Scientist: The target is bacterial virulence-associated protein A: MARKGMKIGMSPSHPGSFIKTEILDELGLSITKAGAILGVRRATFSDLVHEKTALSPEMALRLEKAFHLKMEMLLQMQAWYDSTKMRKQARKIKIEPFVPA

The starting antibody Fv is: VH: EVQLVQSGAEVKKPGSSVKVSCKASGYQFTNYFISWVRQAPGQGLEWMGEIFPLSGTTYYAQKFQGRVTITADESTSTAYMELSSLRSEDTAVYYCARFSFVLVGLNYWGQGTLVTVSS VL: NFMLTQPHSVSESPGKTVTISCTRSSGSISSRTVQWYQQRPGSAPTTVIYRNNKRRSGVPDRFSGSIDSSSNSASLTISGLKTEDEADYYCQSYDTDVRTLVFGGGTKLTVL

In silico complex, binder last:
Amino acid sequence: MARKGMKIGMSPSHPGSFIKTEILDELGLSITKAGAILGVRRATFSDLVHEKTALSPEMALRLEKAFHLKMEMLLQMQAWYDSTKMRKQARKIKIEPFVPA
Amino acid sequence: EVQLVQSGAEVKKPGSSVKVSCKASGYQFTNYFISWVRQAPGQGLEWMGEIFPLSGTTYYAQKFQGRVTITADESTSTAYMELSSLRSEDTAVYYCARFSFVLVGLNYWGQGTLVTVSS
Amino acid sequence: NFMLTQPHSVSESPGKTVTISCTRSSGSISSRTVQWYQQRPGSAPTTVIYRNNKRRSGVPDRFSGSIDSSSNSASLTISGLKTEDEADYYCQSYDTDVRTLVFGGGTKLTVL
Repeated sequence: MARKGMKIGMSPSHPGSFIKTEILDELGLSITKAGAILGVRRATFSDLVHEKTALSPEMALRLEKAFHLKMEMLLQMQAWYDSTKMRKQARKIKIEPFVPA
Repeated sequence: EVQLVQSGAEVKKPGSSVKVSCKASGYQFTNYFISWVRQAPGQGLEWMGEIFPLSGTTYYAQKFQGRVTITADESTSTAYMELSSLRSEDTAVYYCARFSFVLVGLNYWGQGTLVTVSS
Repeated sequence: NFMLTQPHSVSESPGKTVTISCTRSSGSISSRTVQWYQQRPGSAPTTVIYRNNKRRSGVPDRFSGSIDSSSNSASLTISGLKTEDEADYYCQSYDTDVRTLVFGGGTKLTVL
């Protein structure tokens, strides 16, 4: 199977943009209303959809309960985003493989 | 705003192939399945298959398995549908559409591409 | 899989109520959610109802959806019928296990 989309400068998006598109845009909700539905402060949800903070497991569960977005899928998006971003910075972390005696 | 813009109408001869493009904008292209749906004149909607652009993973309706190939080019945010061995009954409007996980369905559609198969 | 069967056509007068059925051939109608699309001539379909009974943003509240497990069917109900409601309507379900999207055969609504 060709993994073409994974090999050329393509970066998975931060889950915040996906959450904004699926919840705010698609359902016509304001950040304030969506935050209230999720039981979180407006600022907490705003930071997530503007990609200032990572998606936490607790927030992922809240999104699943309220909006039917699978928690595992959302956490996978966050993990792909984080790992892709870190690989672009790999040269900054200089660690040699452990070699057993 | 989300937009799906398709390539223009095509006239094809039986036995040939057609490749329709669908350029996406206004969202993160790799986050969403893109489906292809056709509609023959006066007929209903017929799902052909879908692709997840990030992985290139495809799923095809059994009716079209072996004749349809769906691809995506992430660098241009463009999906493609190629239908081979065209017959007159393949004359239809072909749509691309984005799948929404919240709606569990197709929430944004391209304008459609008319493909006419005639000699 | 399964098929979704709709009446070929329905008609009703302005101001009245119409119901369009969508019957699932195998498996429970409740096993997957049902979506409804409106398609006017010359245009792409648009979603009006999702997840059985939820209206998409901007859809008038005279549109509603329901599920009936005893008849293994979904229904789209349009009250206060307007001439602008004249269109083709499709139900849809999505089998998330095998990632297959299934449309009903479509119903032509005429508003007389």

Where do they meet?

Colleague: At a largely helical site combining hydrophobic Phe18, Leu27 and Trp80 with acidic Glu22 and Glu26. Antibody residues are marked HC or LC for heavy or light chain, unmarked residues are the target's, and numbering is sequential along each chain. All structures and outcomes here come from comparing computed predictions, not from measurements.

Scientist: What does HC Leu54Thr/Ser100Tyr do?

Colleague: HC Leu54 rests against Trp80, and HC Ser100 hydrogen-bonds to Glu22. The modelled interface deteriorates sharply, leaving no reliable pose from which to read contacts. Threonine may cover Trp80 poorly, or tyrosine may crowd Glu22.

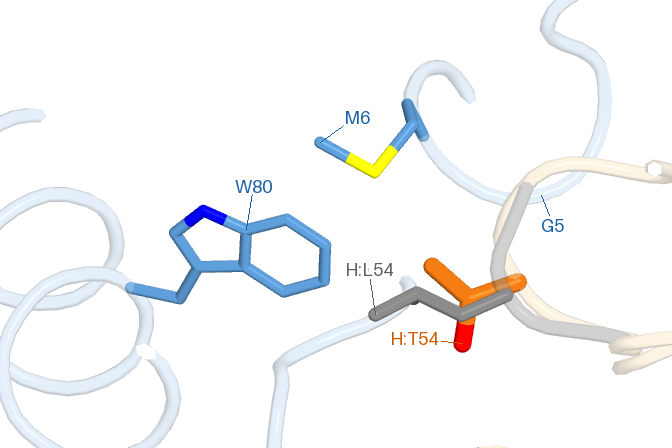
HC Leu54Thr is overlaid on the earlier pose near Trp80, with the old side chain gray, the new one orange and target residues blue. Here and below, any dashes link polar atoms that lie close in one sampled model; only those that persist from model to model count as bonds in the text.

Scientist: And HC Tyr32Gln/Val102Asp?

Colleague: HC Tyr32 touches Phe18 and hydrogen-bonds to Glu22. HC Val102 sits among Glu22, Leu27 and Leu69, its backbone bonding to Glu22. Here too the deterioration is large, and the pose uncertain. Aspartate probably suits neither hydrophobic nor acidic neighbours, while glutamine gives up an aromatic ring.

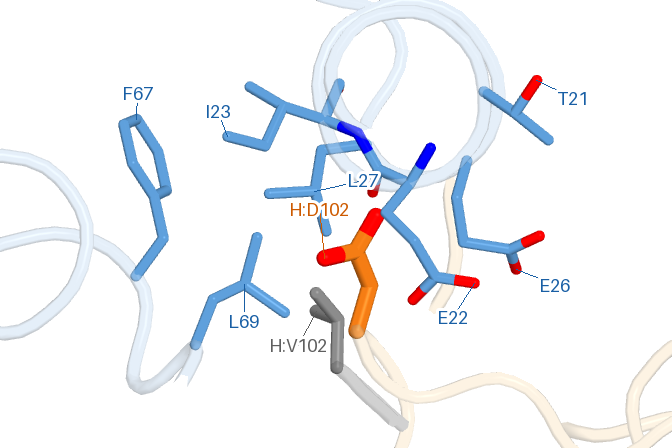
HC Val102Asp is overlaid on the earlier pose among Glu22, Leu27 and Leu69.

Scientist: What about HC Val102Ser/LC Arg51Ser?

Colleague: This replaces the same valine and an arginine lying against His68. The modelled interface deteriorates greatly, with no dependable placement. Both serines are smaller than what they replace, so lost packing is plausible.

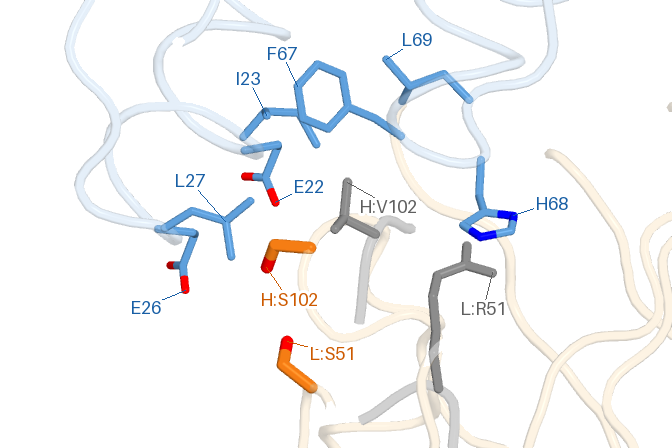
HC Val102Ser/LC Arg51Ser appears with Leu27, His68 and Leu69.

Scientist: How does HC Asn31Gln/LC Arg56Asn fare?

Colleague: HC Asn31 hydrogen-bonds to Ser13 and touches Phe18 and Met77, while LC Arg56 forms a salt bridge with Glu26. A steep deterioration follows, and the new contacts are unclear. Asparagine lacks the charge for that bridge, and glutamine's extra length may misplace its amide.

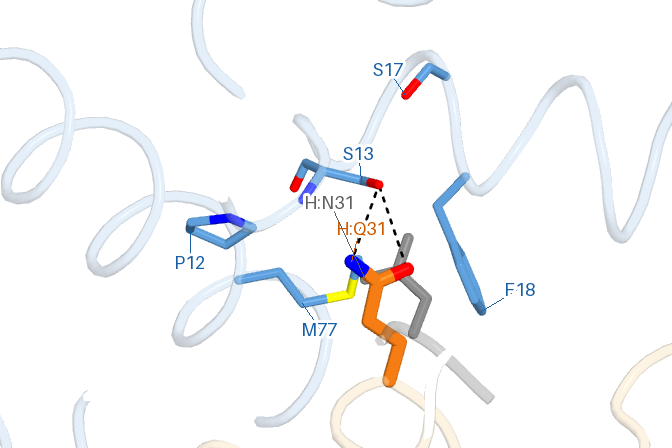
HC Asn31Gln is shown beside Ser13, Phe18 and Met77.

Scientist: What happens with HC Tyr32Asn/Asn107Tyr?

Colleague: The original tyrosine meets Phe18 and Glu22, and HC Asn107 hydrogen-bonds to Glu26. This mutant's modelled interface deteriorates severely, with no settled pose. Removing the ring beside Phe18 or adding bulk beside Glu26 could each be responsible.

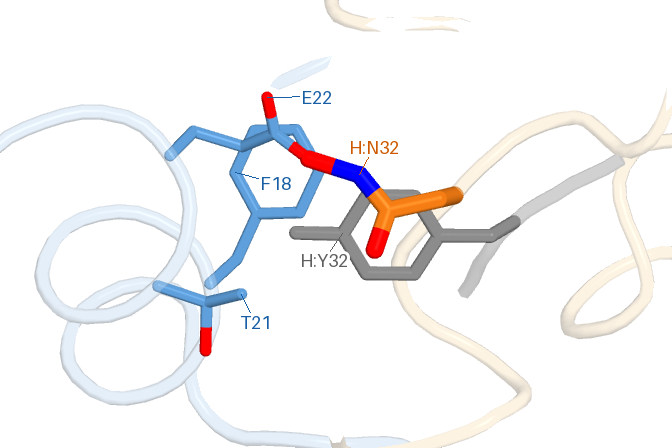
HC Tyr32Asn is drawn with Phe18, Thr21 and Glu22.

Scientist: And LC Tyr50Met/Arg56Tyr?

Colleague: LC Tyr50, a framework residue, leans on Leu27, and LC Arg56 pairs with Glu26. The modelled interface deteriorates, though less drastically than in the preceding mutants. The pose is unreliable, so losing the charge pair is only a likely contributor.

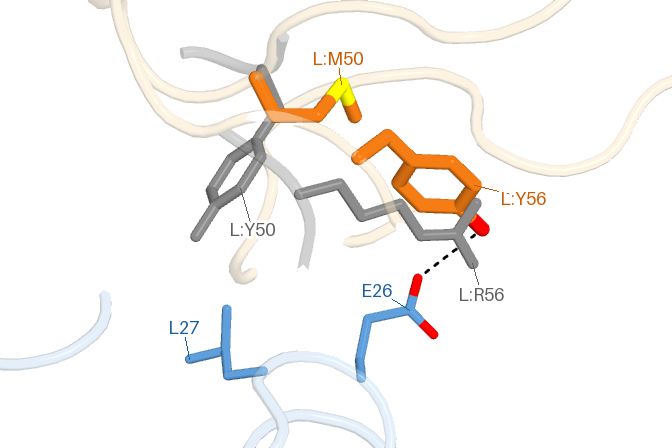
LC Tyr50Met/Arg56Tyr appears beside Glu26 and Leu27.

Scientist: What comes of HC Arg98Ala/LC Arg56His?

Colleague: HC Arg98 only grazes Thr21, Glu22 and Glu26, whereas LC Arg56 makes the salt bridge. The deterioration is large, and no placement is convincing. Since histidine is mostly neutral, the mutant probably loses two positive charges near an acidic patch.

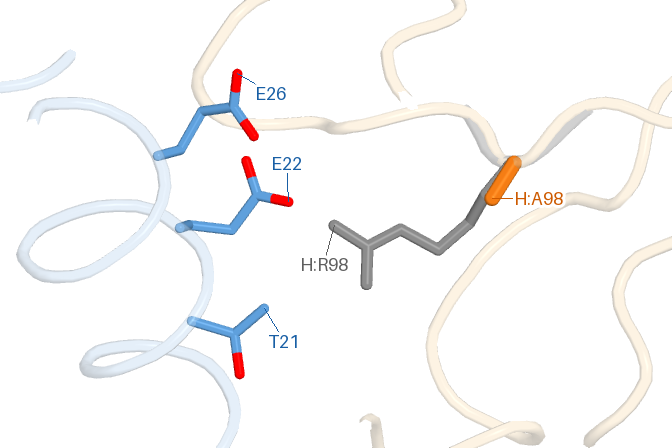
HC Arg98Ala is overlaid on the earlier pose near Thr21, Glu22 and Glu26.

Scientist: How about HC Thr57Leu/Asn107Lys?

Colleague: HC Thr57 has no consistent target contact, and HC Asn107 bonds to Glu26. The modelled interface deteriorates, so the start remains the running best. New contacts are uncertain, but lysine, despite its complementary charge, may be too long to reproduce asparagine's hydrogen bond.

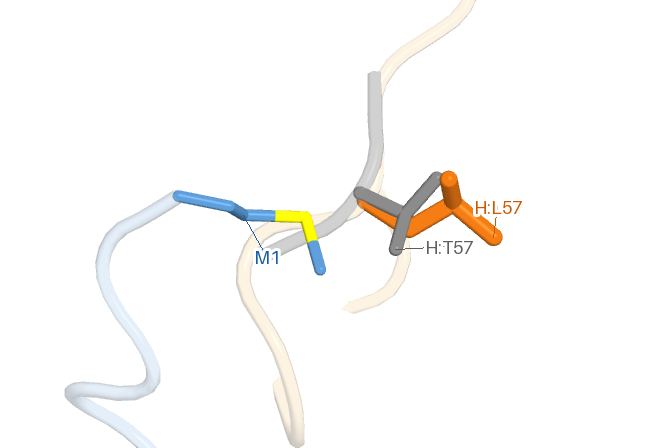
HC Thr57Leu is overlaid on the earlier pose with Met1.

Scientist: What does HC Tyr32Phe/Leu54Val do?

Colleague: The tyrosine contacts Phe18 and bonds to Glu22, and the leucine touches Trp80. The modelled interface improves greatly, making this the running best. HC Phe32 lies against Phe18, Thr21 and Glu22, and HC Val54 meets Pro12 and Trp80. Glu22 loses its hydrogen bonds to the tyrosine and the HC Val102 backbone. Perhaps the ring settles better without a hydroxyl to accommodate, though either change could contribute.

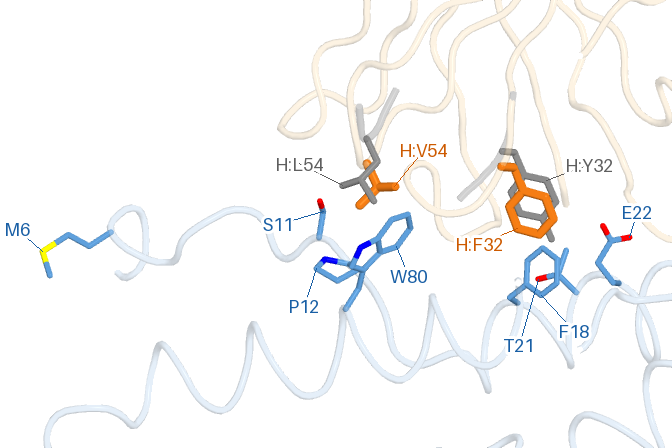
HC Tyr32Phe/Leu54Val is shown with Pro12, Phe18, Thr21, Glu22 and Trp80.

Scientist: From there, what about HC Phe32Tyr/Ser55Thr?

Colleague: HC Phe32 has the packing just described, and HC Ser55 has no regular partner. Relative to the running best, the modelled interface deteriorates. The tyrosine keeps the same neighbours and both Glu22 hydrogen bonds return, while HC Thr55 makes no lasting contact. Those contacts don't explain the decline, although burying a hydroxyl may cost more than its bonding repays.

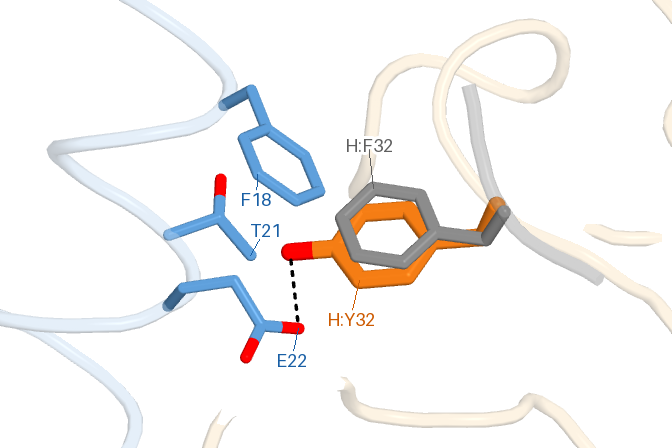
HC Phe32Tyr appears with Phe18, Thr21 and Glu22.

Scientist: And HC Arg98Ala/LC Arg51Met?

Colleague: HC Arg98 now just brushes Thr21, and LC Arg51 rests on His68. The modelled interface deteriorates heavily, leaving the pose in doubt. Lost positive charge could matter, or HC Arg98 may support the shape of the third heavy-chain loop.

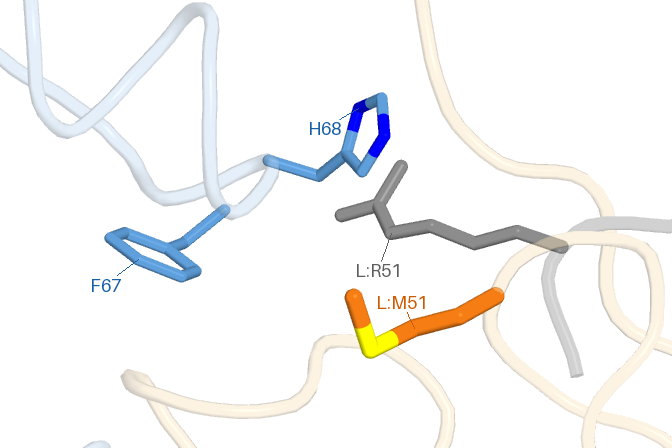
LC Arg51Met is drawn beside Phe67 and His68.

Scientist: What happens with HC Phe99Leu/LC Arg56Lys?

Colleague: HC Phe99 scarcely reaches Glu22, and LC Arg56 bridges to Glu26. There is a large deterioration, without a trustworthy pose. Lysine keeps the charge, so arginine's reach and geometry may count, or HC Phe99 may brace its loop.

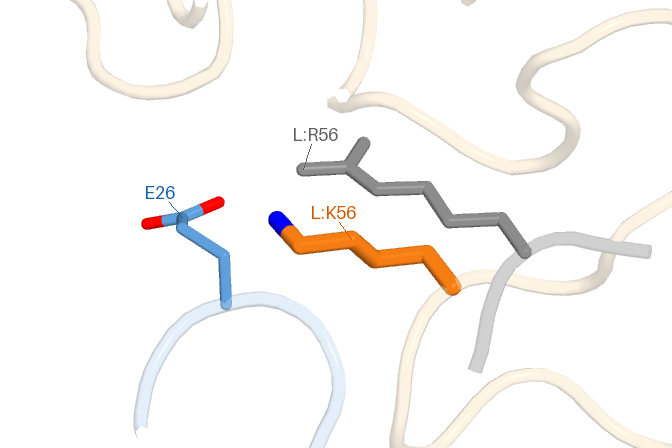
LC Arg56Lys is shown with Glu26.

Scientist: How does HC Arg98His/LC Arg56Asn fare?

Colleague: These arginines skim Thr21 and pair with Glu26, respectively. Replacing them makes the modelled interface deteriorate sharply. Contacts cannot be assigned, but reduced charge complementarity is again a reasonable guess.

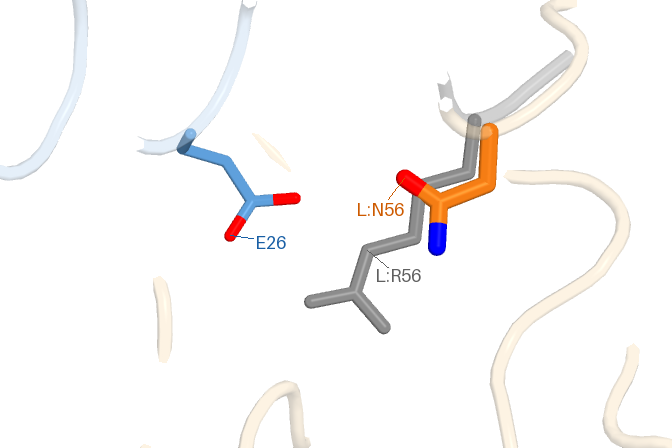
LC Arg56Asn is overlaid on the earlier pose beside Glu26.

Scientist: What about HC Val102Arg/LC Ser57Asn?

Colleague: The valine nestles among Glu22, Leu27 and Leu69, while the serine has no stable target contact. The modelled interface deteriorates severely, and its arrangement is unresolved. Arginine is probably too large and polar for the space by the leucines.

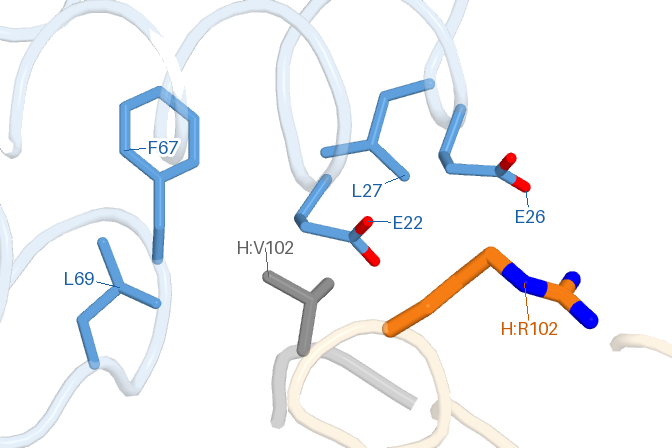
HC Val102Arg appears among Glu22, Leu27 and Leu69.

Scientist: And HC Val54Leu/Ser55Thr?

Colleague: HC Val54 touches Pro12 and Trp80, and HC Ser55 lacks a steady partner. The modelled interface improves, and both changes enter the running best. HC Leu54 reaches Met10 as well as Pro12 and Trp80, HC Thr55 makes a backbone hydrogen bond with Lys7, and HC Asn31 gains a bond to Ser17. The longer leucine may fill this patch better. Threonine made no such bond in the earlier mutant, so its role seems to depend on context.

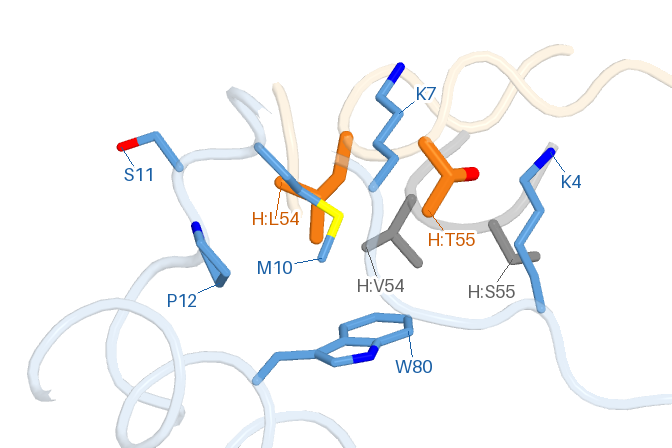
HC Val54Leu/Ser55Thr is shown with Lys7, Met10, Pro12 and Trp80.

Scientist: Which design is best overall?

Colleague: That one, whose modelled interface improves greatly on the start. With HC Leu54 restored, its net changes are HC Tyr32Phe/Ser55Thr: VH: EVQLVQSGAEVKKPGSSVKVSCKASGYQFTNFFISWVRQAPGQGLEWMGEIFPLTGTTYYAQKFQGRVTITADESTSTAYMELSSLRSEDTAVYYCARFSFVLVGLNYWGQGTLVTVSS VL: NFMLTQPHSVSESPGKTVTISCTRSSGSISSRTVQWYQQRPGSAPTTVIYRNNKRRSGVPDRFSGSIDSSSNSASLTISGLKTEDEADYYCQSYDTDVRTLVFGGGTKLTVL

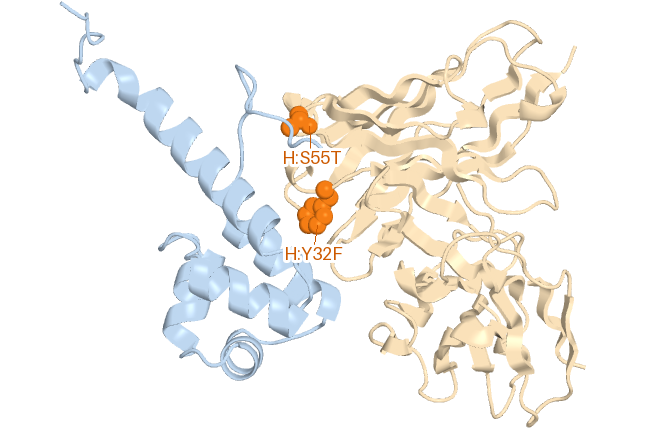
The final complex shows the target in pale blue and the antibody in pale orange, with side chains that differ from the start as orange spheres.

Scientist: So what does this target want from a binder?

Colleague: The predictions favor hydrophobic packing: HC Phe32 and HC Phe101 against Phe18, compact HC Val102 by Leu27 and Leu69, and an aliphatic side chain by Trp80, with HC Leu54 next to HC Thr55 in the best design. They also favor keeping polar partners for the acids: HC Ser100 for Glu22, and HC Asn107 and LC Arg56 for Glu26.

They disfavor mutants with polar or charged replacements for HC Val102, nonaromatic residues at HC position 32, or substitutions of HC Arg98, LC Arg51 or LC Arg56. Extra hydrogen bonds alone do not guarantee improvement. Because every mutant combines two changes, each single-position preference remains an inference.